The target is an ArsC family transcriptional regulator from Chlamydiia.

Target sequence: MKLYVYDKCSTCKKAISFLKRIECEVIIENIKKNPPTEDELFAMLTFFNGNKKKLINTSGLLYKELNLKEKIETMETKELISLLSKNGMLIKRPFLISQNRGLVGFKEEEWQQFFKPKLRP

Starting nanobody (VHH), numbered sequentially along the chain: DVQLQASGGGSVQAGGSLRLSCVASQNIDSFVFMGWYRQVPGSQRERVALIGRSVIIYAGSVEGRFTISRDNAKNSIYLQMNNLKPEDSAVYYCRAYLNRPYWGQGTQVTVSS

The two are predicted to dock like this:
Amino acid sequence: MKLYVYDKCSTCKKAISFLKRIECEVIIENIKKNPPTEDELFAMLTFFNGNKKKLINTSGLLYKELNLKEKIETMETKELISLLSKNGMLIKRPFLISQNRGLVGFKEEEWQQFFKPKLRP
Amino acid sequence: DVQLQASGGGSVQAGGSLRLSCVASQNIDSFVFMGWYRQVPGSQRERVALIGRSVIIYAGSVEGRFTISRDNAKNSIYLQMNNLKPEDSAVYYCRAYLNRPYWGQGTQVTVSS
Repeated sequence: MKLYVYDKCSTCKKAISFLKRIECEVIIENIKKNPPTEDELFAMLTFFNGNKKKLINTSGLLYKELNLKEKIETMETKELISLLSKNGMLIKRPFLISQNRGLVGFKEEEWQQFFKPKLRP
Repeated sequence: DVQLQASGGGSVQAGGSLRLSCVASQNIDSFVFMGWYRQVPGSQRERVALIGRSVIIYAGSVEGRFTISRDNAKNSIYLQMNNLKPEDSAVYYCRAYLNRPYWGQGTQVTVSS
């Protein structure tokens, strides 16, 4: 299981703290330096039923500079995957990926449901 | 270990059709996605088509001519290749992805002008 994060991201710090509390070991990657691969991005898109917006960090400067708000729904999936794999700061973070599922962003309830078999009374 | 067996390659005239098949050694529902790649000598393998549960991707050069499909009961994916062109000549590889890629042996497709 891999977790892609950015050092200065408070939401990423919450995800790391959550994983420590449940004693879950993950490989931590810097999303800017070593972004998710095209395979990992396509897998995540599959987990979210083709919802391209789920993968994208819409609050970043690069999102605005590339005018992605107007292009996302008409952009071919292969082009989006290639763009994100080359520009890690465009990817929604934290980006948690495992063998057959994943999460983007951090919400306590979503993460509790995702790890439900590992949570103990 | 995952094993993938690709078949259906061969020689065909330009404008012709071929159908590739790839049989997996296990239930294909367990894979995140599967797909077809191709390679000409001296080049990297290029993505032709991917199929996930709800998402399909085609390379632009094959869109409208090739169709990827899956049959869970036969643990198989297929690539229907219509209106074949000489530039489609390559070794075609079946691929399955779980947490890393698994590759089948290639099947040769040769399209004559």

The structures here, and every verdict on binding, are computed predictions rather than measurements.

## Round 1

Problem: Does changing V to K at position 55 weaken or strengthen the binder's predicted grip?

Solution: It weakens it. V55, in CDR2, rests against the target's F42 and L45, whereas the lysine variant cannot be placed with confidence. A long, charged side chain probably suits this hydrophobic patch poorly. The starting design remains the current lead.

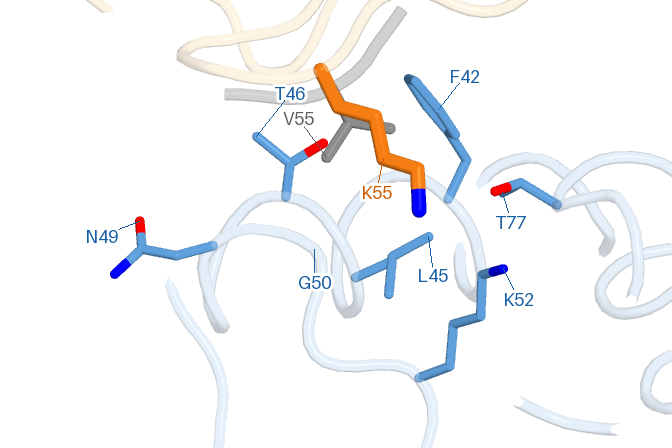
V to K at position 55, overlaid on the earlier pose near target F42 and L45, with the old side chain gray, the new one orange and target residues blue. In every panel, a dashed line is a polar contact in that particular model; the text follows the consensus of the predictions, so the two can differ.

## Round 2

Problem: Is L to N at position 98 likely to strengthen binding?

Solution: No, it is predicted to be about neutral, so L98 stays. Either side chain at this CDR3 position lies against target Q99, suggesting that the contact need not be hydrophobic. Elsewhere, binder S54 gains a hydrogen bond to the backbone of target T46, while binder F33 loses touch with target A43.

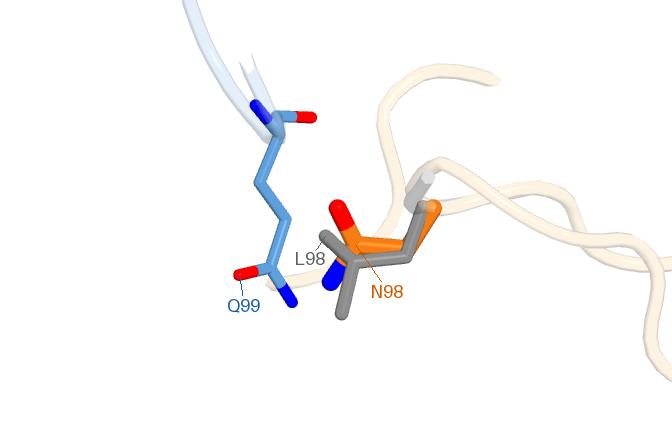
L to N at position 98, beside target Q99.

## Round 3

Problem: If you tried F to W at position 33, what would you anticipate for binding?

Solution: A predicted decline, so F33 stays. This CDR1 ring sits against target D39, F42 and A43. With tryptophan, no reliable binding pose emerges, perhaps because its larger ring system does not fit the space.

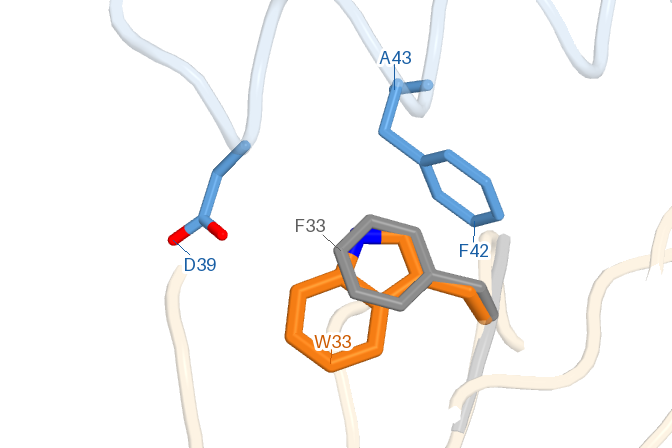
F to W at position 33, overlaid on the earlier pose near target D39, F42 and A43.

## Round 4

Problem: If we change L to I at position 50, do we lose affinity?

Solution: Yes, predicted affinity falls, and L50 is kept. This CDR2 leucine leans on target F42, but the isoleucine variant has no dependable pose. Both residues are hydrophobic and equal in size, so shape is the likely issue: isoleucine branches closer to the backbone.

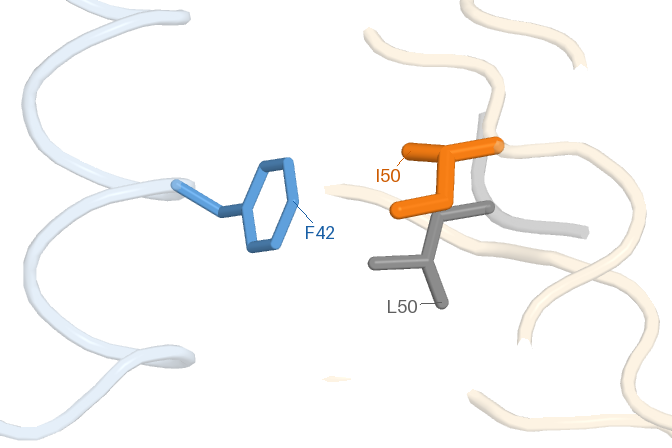
L to I at position 50, beside target F42.

## Round 5

Problem: Does I to M at position 57 loosen or tighten the modelled grip?

Solution: It tightens it greatly, and this variant becomes the current lead. I57, in CDR2, touches target F42, T77 and K78. Methionine keeps those contacts and also reaches I81. Its longer, flexible, unbranched side chain probably settles better between these helical residues.

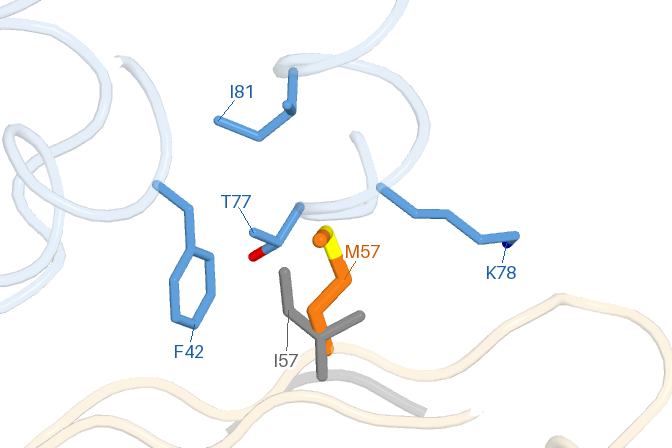
I to M at position 57, among target F42, T77, K78 and I81.

## Round 6

Problem: Is L to I at position 98 likely to improve binding?

Solution: No, it is predicted to weaken it, so the change is dropped. Leucine lies against target Q99, which isoleucine only grazes. Leucine and the tolerated asparagine both branch a carbon farther out than isoleucine, so shape may matter more here than polarity.

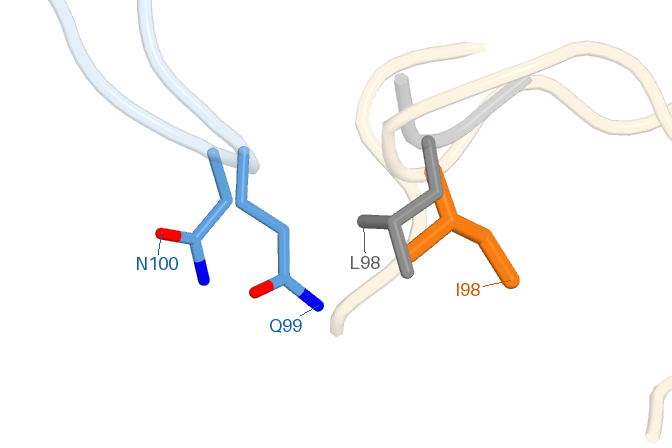
L to I at position 98, near target Q99 and N100.

## Round 7

Problem: What would you expect for binding from Y to H at position 97?

Solution: A steep predicted decline, so Y97 stays. This CDR3 tyrosine rests on target D39, while histidine makes no consistent contact with the target. Binder F33 also loses its contact with target A43. The smaller ring probably cannot cover the same surface.

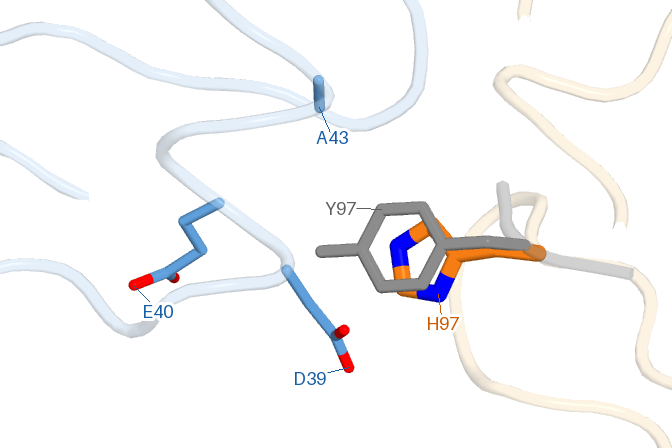
Y to H at position 97, near target D39, E40 and A43.

## Round 8

Problem: If we change Y to D at position 97, does affinity suffer?

Solution: Yes, predicted affinity falls sharply, and Y97 again stays. The tyrosine's contact with target D39 gives way to a complex that cannot be modelled confidently. Like histidine, aspartate lacks tyrosine's reach, and its negative charge may also be repelled by target D39 and E40.

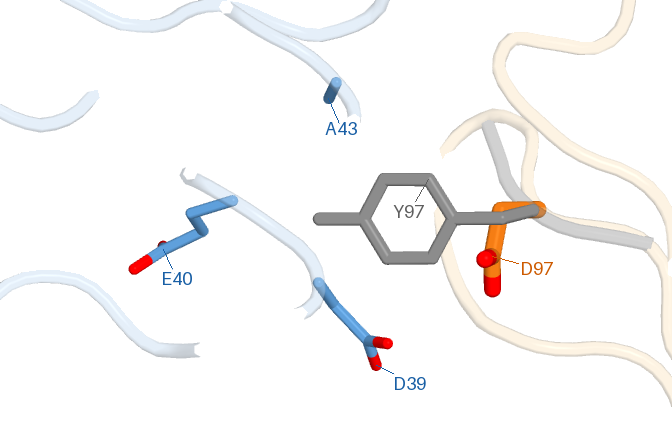
Y to D at position 97, overlaid on the earlier pose near target D39, E40 and A43.

## Round 9

Problem: Does I to V at position 56 weaken or strengthen the computed grip?

Solution: Neither, it is essentially unchanged, and I56 is kept. Both side chains at this CDR2 position merely brush target T77, so trimming a carbon presumably removes little from the interface.

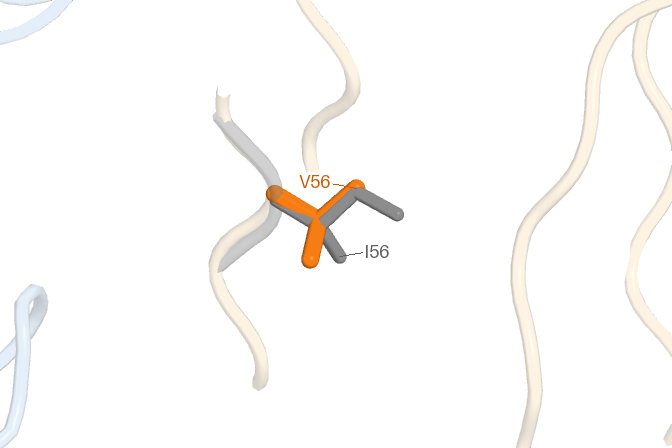
I to V at position 56, with no target residue close enough to be drawn.

## Round 10

Problem: Is R to G at position 53 likely to strengthen binding?

Solution: Yes, a gain is predicted, and G53 joins M57 in the current lead. Arginine and glycine both make only glancing contact with target T46, so the contacts do not explain the result. Glycine may let CDR2 adopt a more comfortable backbone shape.

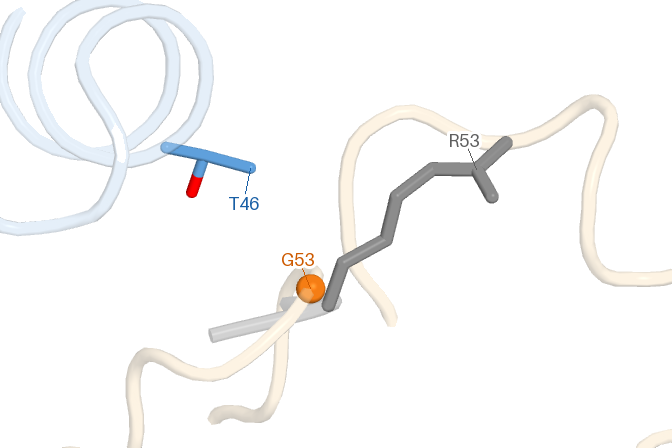
R to G at position 53, near target T46.

## Round 11

Problem: If you tried R to Y at position 95, how would you expect binding to respond?

Solution: With a predicted decline, so R95 stays. This CDR3 arginine forms a salt bridge with target D39, which tyrosine replaces with a hydrogen bond. Elsewhere, binder R47 gains a salt bridge to D39 and binder Y97 meets target A43. Binder M57 also regains target I81, a contact that comes and goes. These additions apparently cannot make up for the lost charge pair.

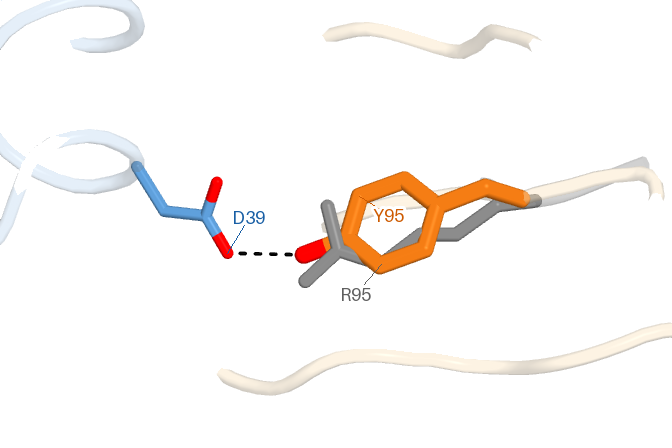
R to Y at position 95, beside target D39.

## Round 12

Problem: If we change N to G at position 99, do we lose affinity?

Solution: No, predicted affinity rises, and G99 enters the current lead. The binder's N99, in CDR3, rests against the target's Q99, whereas glycine forms a hydrogen bond with it, backbone to backbone. Binder V32 also gains contact with target N100. Removing the side chain plausibly lets the main chains draw together.

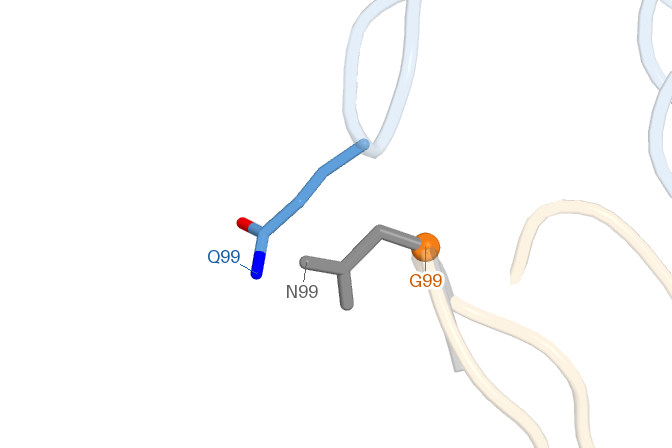
N to G at binder position 99, beside target Q99.

## Round 13

Problem: Does G to F at position 99 loosen or tighten the predicted grip?

Solution: It loosens it, so G99 stays. Phenylalanine lies against target S98 and Q99, but the backbone hydrogen bond disappears, and binder V32 loses contact with target T46. As with asparagine, a side chain here seems to hinder the close approach that glycine allows.

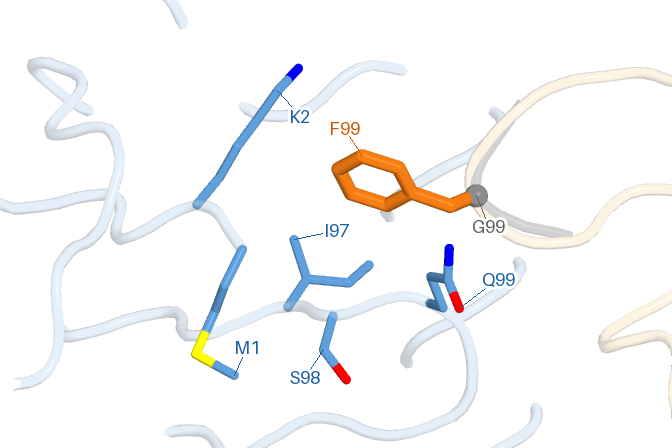
G to F at binder position 99, near target I97, S98 and Q99.

## Round 14

Problem: Is S to D at position 54 likely to improve binding?

Solution: No, the predicted effect is about neutral, and S54 is kept. In the current lead, this CDR2 serine only skims target N49, and aspartate has no lasting contact at all. There is probably little to lose at this edge of the interface.

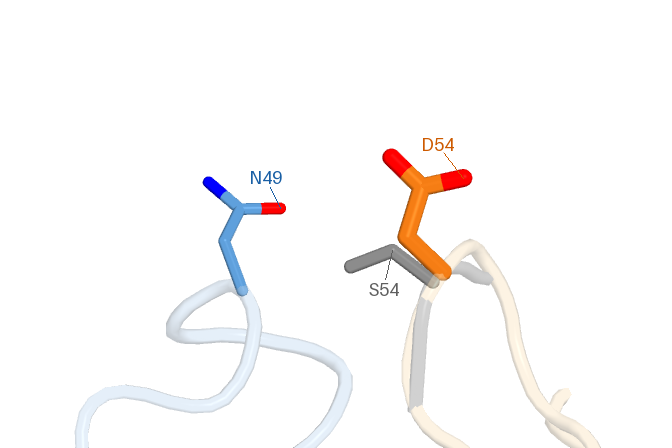
S to D at position 54, near target N49.

## Round 15

Problem: What would you anticipate for binding from G to S at position 52?

Solution: A large predicted decline, so G52 stays. This CDR2 glycine lightly touches target F42 and T46, while serine presses on T46 alone. Even a small side chain may crowd the target helix or distort the binder's loop, though the contacts do not establish either.

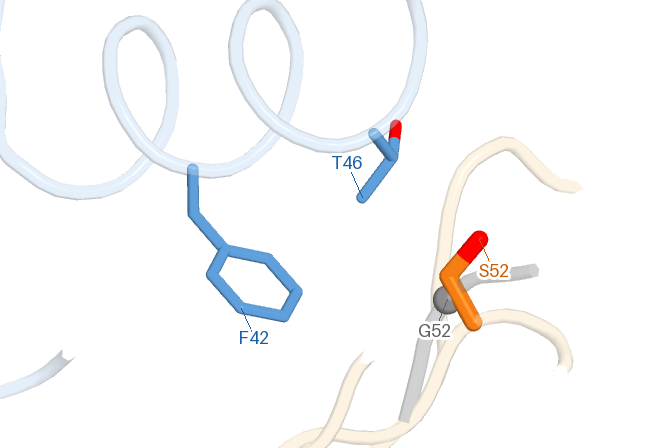
G to S at position 52, near target F42 and T46.

## Round 16

Problem: If we change V to F at position 32, does affinity drop?

Solution: Yes, predicted affinity drops steeply, and V32 stays. This CDR1 valine nestles against target A43, T46, F47 and N100. Phenylalanine touches A43, F47, Q99, N100 and R101, with a backbone hydrogen bond to T46. Binder V55 and Y97 also gain contacts, with target T46 and A43 respectively. The wider contact does not explain the loss, but the bulky ring may strain a fit that suits valine.

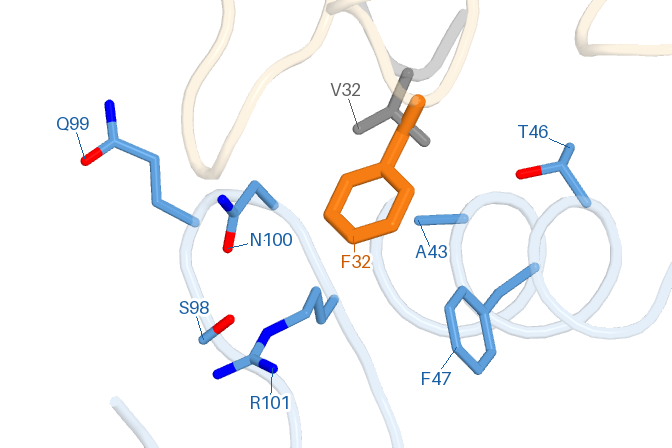
V to F at position 32, among target A43, T46, F47, Q99, N100 and R101.

## The final design

The best design carries I to M at position 57, R to G at position 53 and N to G at position 99. It is predicted to bind far better than the start, with a confidently modelled interface.

Final sequence: DVQLQASGGGSVQAGGSLRLSCVASQNIDSFVFMGWYRQVPGSQRERVALIGGSVIMYAGSVEGRFTISRDNAKNSIYLQMNNLKPEDSAVYYCRAYLGRPYWGQGTQVTVSS

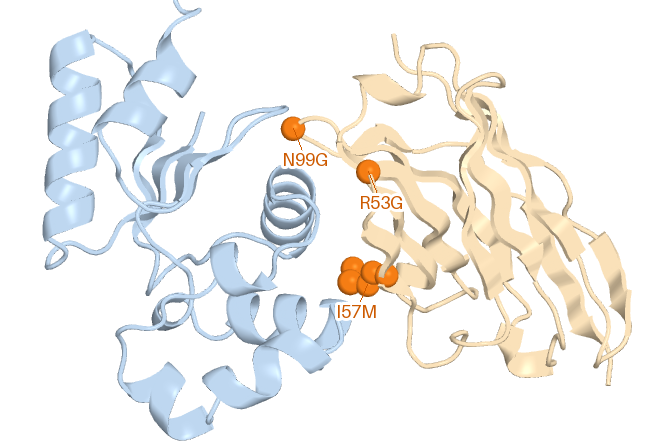
The whole final complex, with the target pale blue, the binder pale orange and the side chains that differ from the start as orange spheres.

## What this target wants

The predictions favor closely fitted hydrophobic side chains around target F42: the binder's F33, L50, V55 and a flexible methionine at 57, which also meets target T77 and K78. A compact valine at binder position 32 suits target A43, T46 and F47.

At target D39, they favor the positive charge of binder R95 and the large ring of binder Y97. Framework residues R47 and E63 form salt bridges with target E38 and K78, although E63 also lies near the like-charged target E76. Neither framework position is tested.

Glycine is preferred at binder positions 52, 53 and 99, the last making a backbone hydrogen bond to target Q99. Positions 54 and 56 tolerate the changes tried, and 98 accepts leucine or asparagine.

The predictions disfavor extra bulk at binder positions 32, 33, 52 and 99, lysine at 55, isoleucine at 50 or 98, tyrosine at 95, and smaller or acidic residues at 97. On this surface, a good fit appears to count for more than added contacts.